The target is a DUF2505 domain-containing protein from Nocardioidaceae.

Target sequence: MSRRLTHQMTYAAPLAQVVEMLADPRFREGVCEYQRVVSADVEIDRSGDAMTVLIEQVQPAAGIPSFAKKFVGDEIRIVQREDWSAPDTAELHVTIPGKPGHMDGTITLVESGGTTVETVDVEIRVNLPLVGGKIEGLVSDLLRKALVAEEKVGARYLSA

Starting minibinder: SERFRERLDAAGESLLEYFAYARRERRPSREHLRFLAENDEPFDELLDELRDTGSAGVVWYLFF

The two are predicted to dock like this:
Amino acid sequence: MSRRLTHQMTYAAPLAQVVEMLADPRFREGVCEYQRVVSADVEIDRSGDAMTVLIEQVQPAAGIPSFAKKFVGDEIRIVQREDWSAPDTAELHVTIPGKPGHMDGTITLVESGGTTVETVDVEIRVNLPLVGGKIEGLVSDLLRKALVAEEKVGARYLSA
Amino acid sequence: SERFRERLDAAGESLLEYFAYARRERRPSREHLRFLAENDEPFDELLDELRDTGSAGVVWYLFF
């Protein structure tokens, strides 16, 4: 069994402006800064209508229970890749280097009446009996909070 | 979570093996499943503590 997170972010801006925001490394860095990561490295390559986004970030493991620190250590490295096959659609892939797990999904942009809605759709699968659904739910909630934060950064970016 | 930590310490390495097994997608042992079933409420308390960190990455690292 798996859980699907679908979350929509709404921007009061036309599609072209949102596309340029997502292609701007300063926006991506701003999201990471808002989320207080230790460090972030953003690489964006555009070619024709296609674009690749690679975000490598180091997050602190501060505030976790002490027993969990012996598994996690002090920091977690996360790699996010977005493969935009068109200005309005991408495949999303998130991994932790050296670990077998990954999360995959899609990002789509739809404009209506000068407003652009970004939809992020991610499959979350934890293959654990008894507790998998609880863990999937927790990950979904935390990802949704991160996307709400990204939307706030985007609204601020677009109003500048 | 203090009660869960105490039971985890008493169980030794069994829970570590379960998390490592889950990350490699091996079948969990009956002992690991029984441990989780018997500790459902302390496990919920652990998940609440992890939620308070605000980090999906930590949860992912532990269980994926």

All structures and binding effects described here are computed predictions, not measurements.

## Step 1: R51→N and Y61→R

Binder R51, on helix 3, rests on target L138 and forms a salt bridge with D141. Binder Y61, on helix 4, sits among target F71, V72, I96 and K99 and hydrogen bonds to the F71 backbone.

The pair is predicted to be damaging, so the starting design stays. No reliable pose emerges to show new contacts. Losing the salt bridge or putting a positive charge beside target K99 could be responsible.

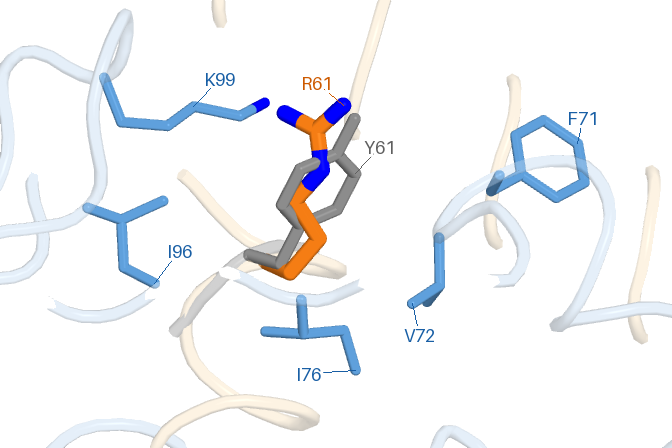
Y61→R beside target F71, V72, I96 and K99, with the old side chain gray, the new one orange and target residues blue. Dashes in these pictures mark polar contacts in a single prediction; the text follows the consensus of the predictions, so the two can differ.

## Step 2: S14→K and L46→M

Binder S14, on helix 1, has no consistent target contact, while L46, on helix 3, lies against target F67. Together the mutations are predicted to be advantageous, and both enter the running best.

K14 still has no steady partner, M46 keeps the contact with target F67, and binder L62 loses target F71. Flexible methionine may fit the ring better, but the contacts don't explain the gain.

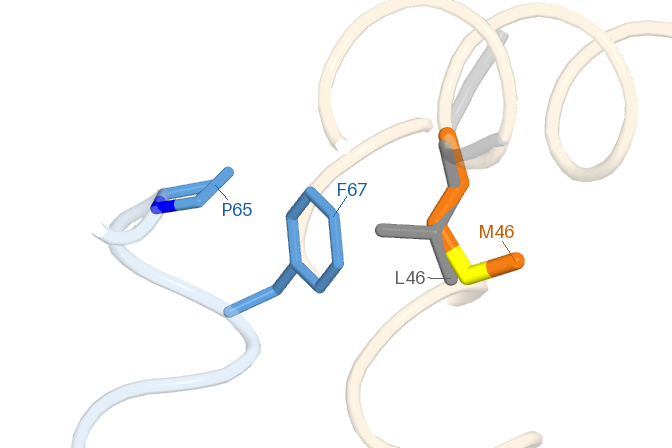
L46→M next to target P65 and F67.

## Step 3: F63→Y

Binder F63, on helix 4, presses against target I135. Adding a hydroxyl is predicted to be damaging, and phenylalanine stays.

Tyrosine still reaches target I135, but contacts shift elsewhere: binder Y18 and F19 gain partners, while D9, E17 and L36 lose some. A likely problem is the cost of burying a polar group against a hydrocarbon side chain.

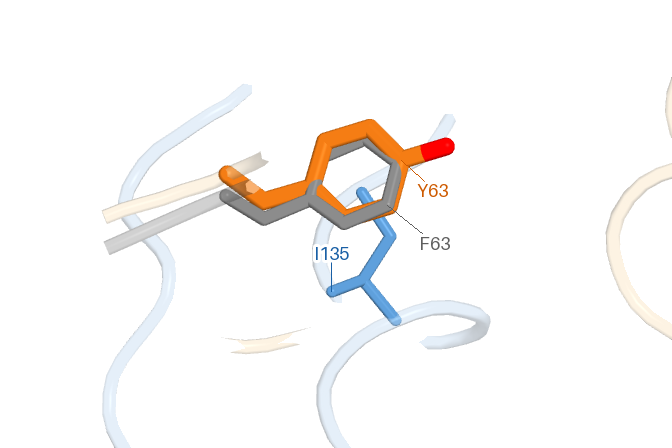
F63→Y against target I135.

## Step 4: E45→A, G54→A and A56→L

Binder E45, on helix 3, has no steady partner, and loop residue G54 grazes target L142. Binder A56, on helix 4, meets target L142 and L143. This set is predicted to be advantageous and carries forward.

L56 keeps the same partners, A54 brushes target G63 and L142, and A45 stays unengaged. Binder L15 and Y18 gain target V131, and Y18 hydrogen bonds to the target P129 backbone. Leucine plausibly fills the hydrophobic patch more fully, though its share cannot be separated here.

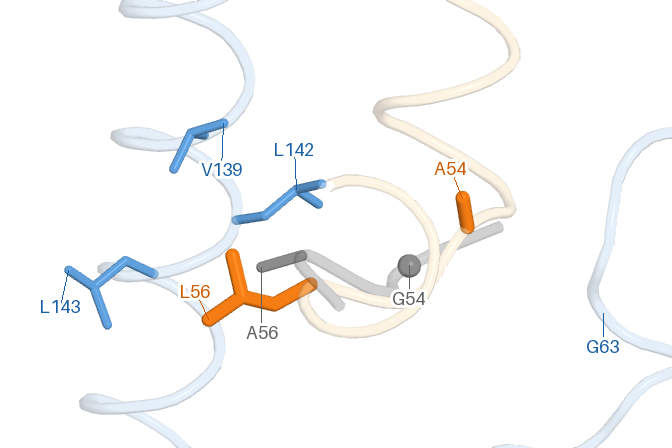
A56→L and G54→A near target G63, V139, L142 and L143.

## Step 5: W60→L

Binder W60, on helix 4, contacts target I96, H102 and M103. Leucine is predicted to be tolerated, with no clear gain, so the running best is unchanged.

L60 touches target I96, M103 and V139, while binder F64 picks up target G101, H102 and M103. The terminal phenylalanine seems to take over some of the surface that tryptophan vacates, which could make this an even trade.

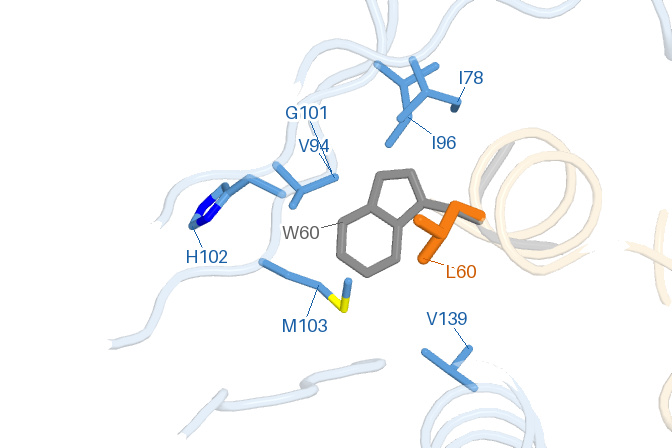
W60→L among target I96, G101, H102, M103 and V139.

## Step 6: E17→A and R23→K

On binder helix 1, E17 skims target F71, and R23 sits near the like charge of target K99. The combination is predicted to be damaging and is dropped.

A17 has no steady contact, and K23 leaves the like charges close together. Despite some new contacts elsewhere, binder F64 loses its backbone hydrogen bond with target G101. Either loss might contribute.

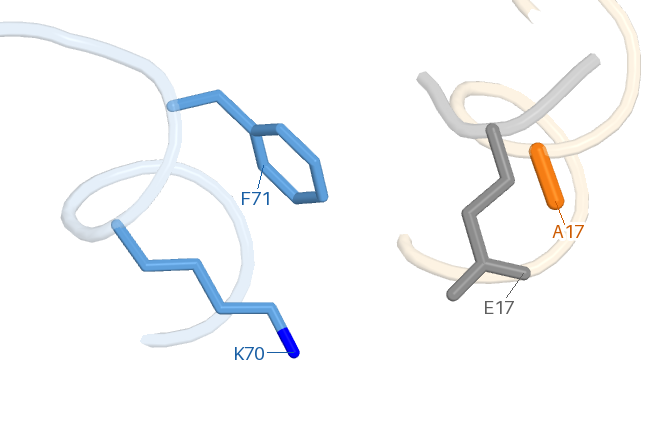
E17→A beside target K70 and F71.

## Step 7: Y18→F and M46→L

Binder Y18, on helix 1, lies against target L128 and V131 and hydrogen bonds to the P129 backbone. Binder M46 touches target F67. These mutations are predicted to be damaging, and neither is kept.

F18 loses steady contact altogether, while L46 still meets target F67. The tyrosine hydroxyl may be what holds the ring against the target loop, although undoing the methionine from step 2 could also matter.

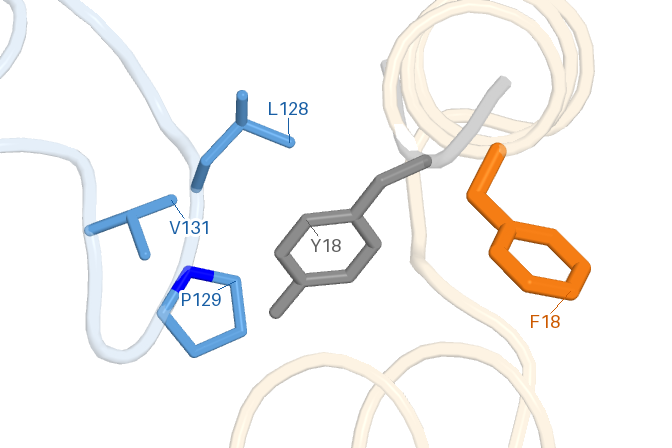
Y18→F by target L128, P129 and V131.

## Step 8: F43→L

Binder F43, on helix 3, leans on target V131 and K134. The smaller leucine is predicted to be advantageous and joins the running best.

L43 retains only target K134, and binder L50 loses target F67, so the contacts alone don't explain the benefit. Perhaps leucine fits more easily between the helices than a rigid ring does.

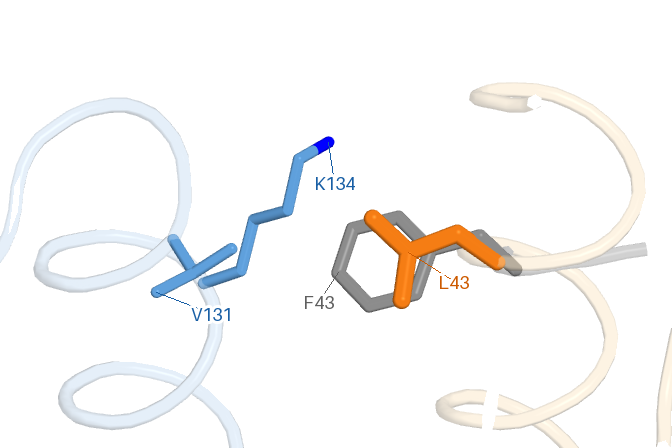
F43→L next to target V131 and K134.

## Step 9: Y18→I and T53→K

Binder Y18 holds target L128, V131 and the P129 backbone, whereas T53, at the end of helix 3, has no regular partner. The change is predicted to be damaging and is set aside.

I18 keeps only target L128, and K53 just reaches target G63. Binder L15 and F19 also lose target V131. As in step 7, a second mutation clouds the cause, but both results suggest that tyrosine's hydrogen bond helps seat helix 1.

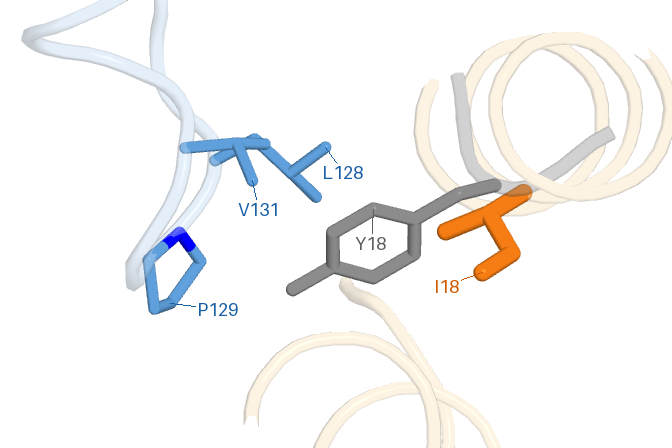
Y18→I by target L128, P129 and V131.

## Step 10: R23→A and R51→K

Binder R23 now grazes target P100. Binder R51 contacts target L138, forms a salt bridge with D141 and makes a backbone hydrogen bond to K145. This pair is predicted to be damaging, so both arginines remain.

A23 has no steady contact, yet K51 preserves all those interactions. The contacts offer no clear explanation, but keeping the salt bridge is evidently not enough to guarantee the same predicted binding.

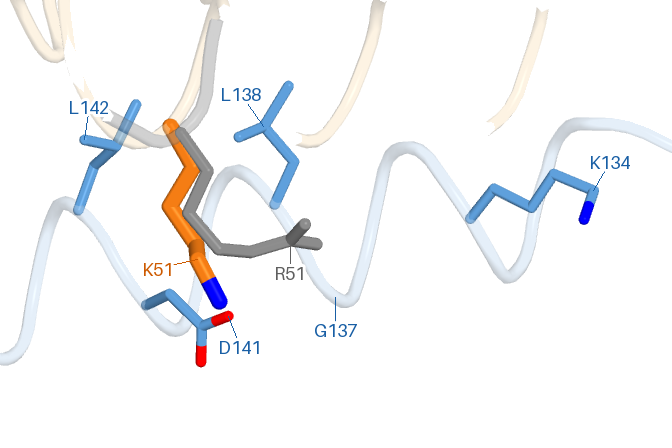
R51→K near target L138, D141 and L142.

## Step 11: L16→M, E17→A and T53→K

Binder L16, on helix 1, nestles against target F67, A68 and F71. Binder E17 lightly touches target K70 and F71, and binder T53 has no steady partner. The trio is predicted to be severely damaging and is discarded.

M16 keeps only target F71, A17 disengages, and K53 meets target P65. A poorer fit at position 16 is a plausible cause, but the other two mutations have each appeared in an unfavorable pair already.

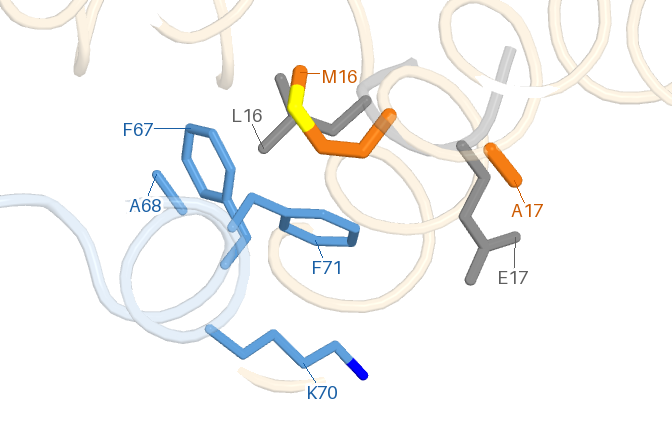
L16→M and E17→A facing target F67, A68, K70 and F71.

## Step 12: L56→F

Binder L56 rests on target L142 and L143. Phenylalanine is predicted to be tolerated, leaving the design about level, and leucine stays.

The ring additionally reaches target M103 and V139, while binder V58 loses target I64. There seems to be room for a larger hydrophobic residue, with the extra contact perhaps offset by that loss nearby.

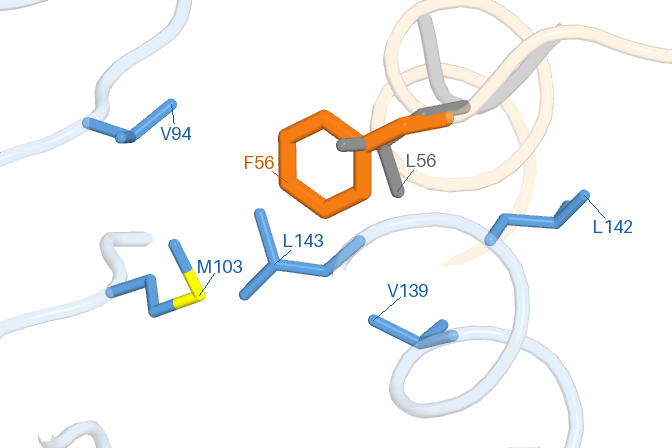
L56→F among target M103, V139, L142 and L143.

## Step 13: L16→A, L43→A and D44→S

Binder L16 contacts target F67, A68 and F71. On binder helix 3, L43 lies along target K134, and D44 forms a salt bridge with that lysine. Shrinking all three is predicted to be highly damaging, and none is retained.

A16 touches only target F71, A43 loses steady contact, and S44 replaces the salt bridge with a hydrogen bond. Thinning two separate patches at once probably accounts for the size of the drop.

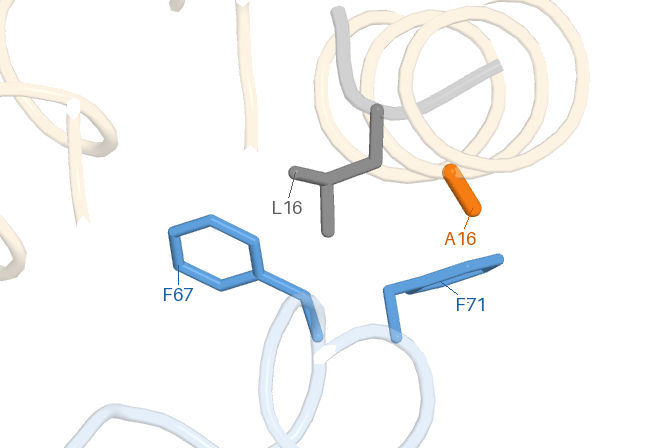
L16→A near target F67 and F71, with the old binder laid onto the new pose.

## Step 14: P28→K

Binder P28, in the loop after helix 1, sits against target P129. This single mutation is predicted to be severely damaging, so proline remains.

K28 still touches target P129, but binder Y18 loses its hydrogen bond and its contact with target L128, and binder L15 loses target V131. Proline restricts the backbone, so it likely helps position helix 1 against this stretch of the target.

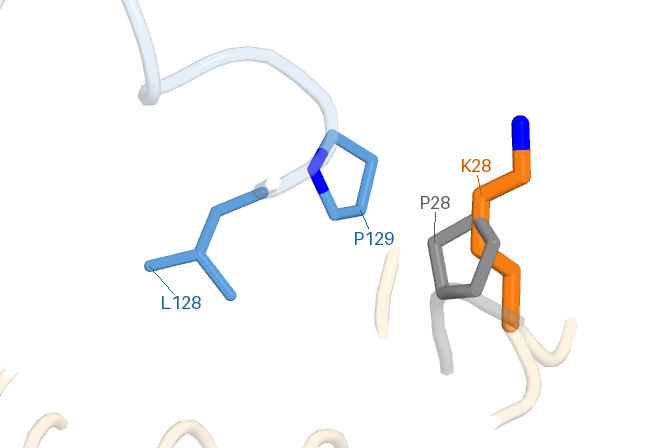
P28→K beside target L128 and P129.

## Step 15: W60→L and Y61→S

Binder W60 contacts target I96, H102 and M103. Binder Y61 touches target V72, I76, I96 and K99, with a hydrogen bond to the G73 backbone and a backbone hydrogen bond to K99. Replacing both rings is predicted to be advantageous, and this becomes the running best.

L60 meets target I96, M103 and V139, and binder F64 again gains target G101, H102 and M103. S61 keeps only the backbone bond to target K99. Since W60→L alone is neutral in step 5, on a slightly different background, the gain may come from serine or from the pairing, perhaps through reduced crowding.

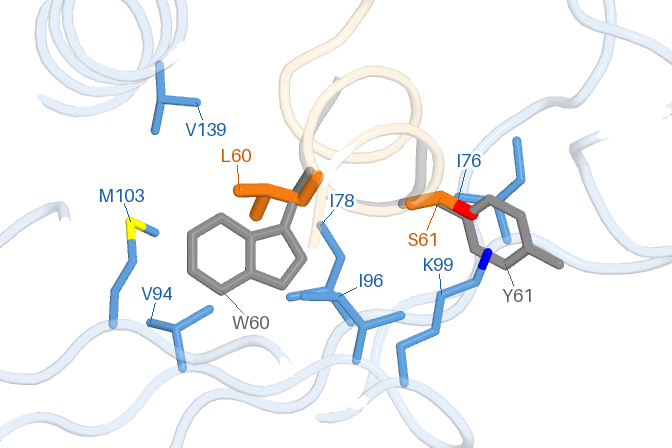
W60→L and Y61→S among target I76, I96, K99, M103 and V139.

## Step 16: L16→F and L36→T

Binder L16 fits against target F67, A68 and F71, while binder L36, on helix 2, brushes target L130 and V131. The result is predicted to be strongly damaging, and both leucines stay.

F16 keeps the two target rings but loses target A68, and T36 settles against target L130. Binder L15 and Y18 lose target V131, and Y18 also loses target L128. A bulkier residue 16 may displace helix 1, though threonine could share the blame.

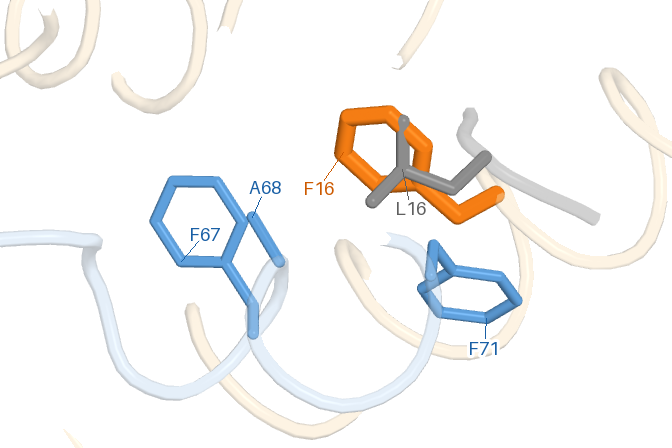
L16→F facing target F67, A68 and F71.

## Step 17: L36→A and S55→I

Binder L36 only skims target L130 and V131. Binder S55, in the loop before helix 4, hydrogen bonds to target Q59. These mutations are predicted to be very damaging and are not carried forward.

A36 contacts target L130, and I55 touches target Q59 without the side-chain hydrogen bond. That polar pairing may matter. Alternatively, L36 may support the binder's own fold, since both designs that replace it fare very poorly.

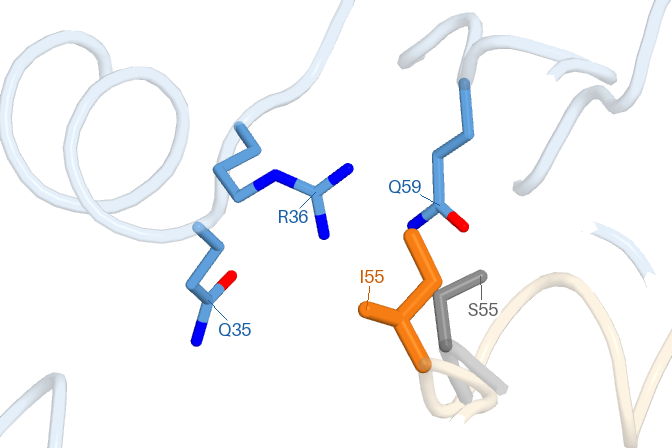
S55→I near target Q35, R36 and Q59.

## Step 18: L8→F and L56→A

Binder L8, on helix 1, has no consistent partner, and L56 lies on target L142 and L143. The pair is predicted to be damaging, leaving the running best as it is.

F8 just grazes target F67, and A56 makes only glancing contact with target Q59, I78 and L142. Underfilling the hydrophobic patch at position 56 is the likelier cause, consistent with steps 4 and 12.

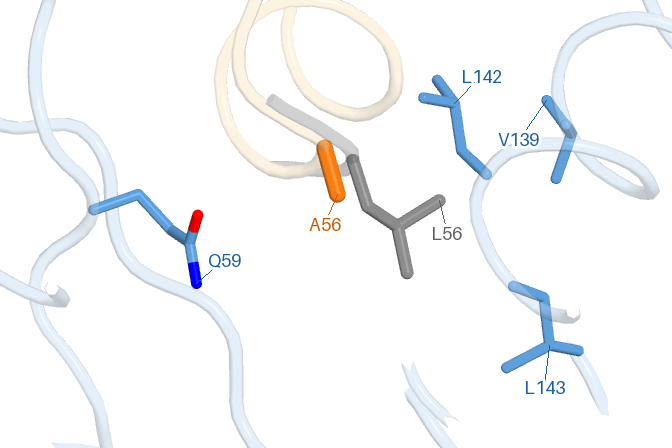
L56→A near target Q59, V139, L142 and L143.

## What the predictions favor

The overall best is the design from step 15, whose predicted binding is far better than that of the start, with a confidently modelled interface. It carries S14→K, F43→L, E45→A, L46→M, G54→A, A56→L, W60→L and Y61→S.

Final sequence: SERFRERLDAAGEKLLEYFAYARRERRPSREHLRFLAENDEPLDAMLDELRDTASLGVVLSLFF

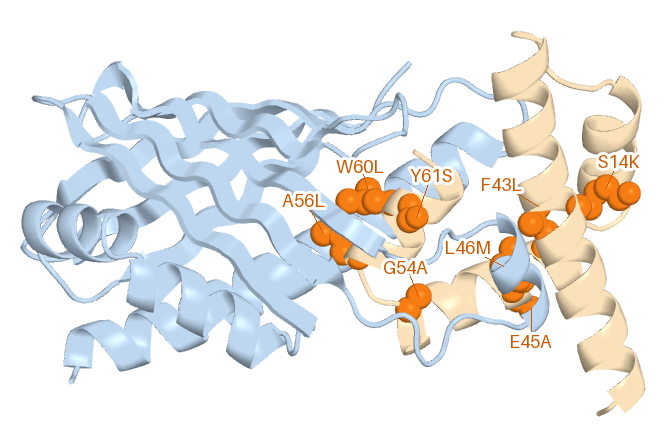
The final complex, with the target pale blue, the binder pale orange and side chains that differ from the start as orange spheres.

The predictions favor a largely hydrophobic helix 4 with side chains of the appropriate size. Leucine or phenylalanine suits binder position 56, against target L142 and L143, and phenylalanine is preferred over tyrosine at binder position 63, against target I135. Leucine at 60 with serine at 61 does better than the original aromatic pair, with binder F64 covering target G101 to M103.

On helix 1, the models favor leucine at 16 against target F67, A68 and F71, and a tyrosine at 18 that can hydrogen bond to the target P129 backbone, apparently supported by binder P28. On helix 3, they prefer leucine over phenylalanine at 43. The best design also keeps methionine at 46 against target F67, aspartates at 40 and 44 paired with target K134, and arginine at 51 paired with target D141. In the following loop, serine at 55 hydrogen bonds to target Q59.

The clearest things to avoid, according to single mutations, are lysine in place of binder P28 and a hydroxyl on F63. Replacing binder L16, E17, Y18, R23, L36, R51 or S55, or shrinking L56, also accompanies poorer predicted binding, though always alongside other mutations, so each individual cost is less certain.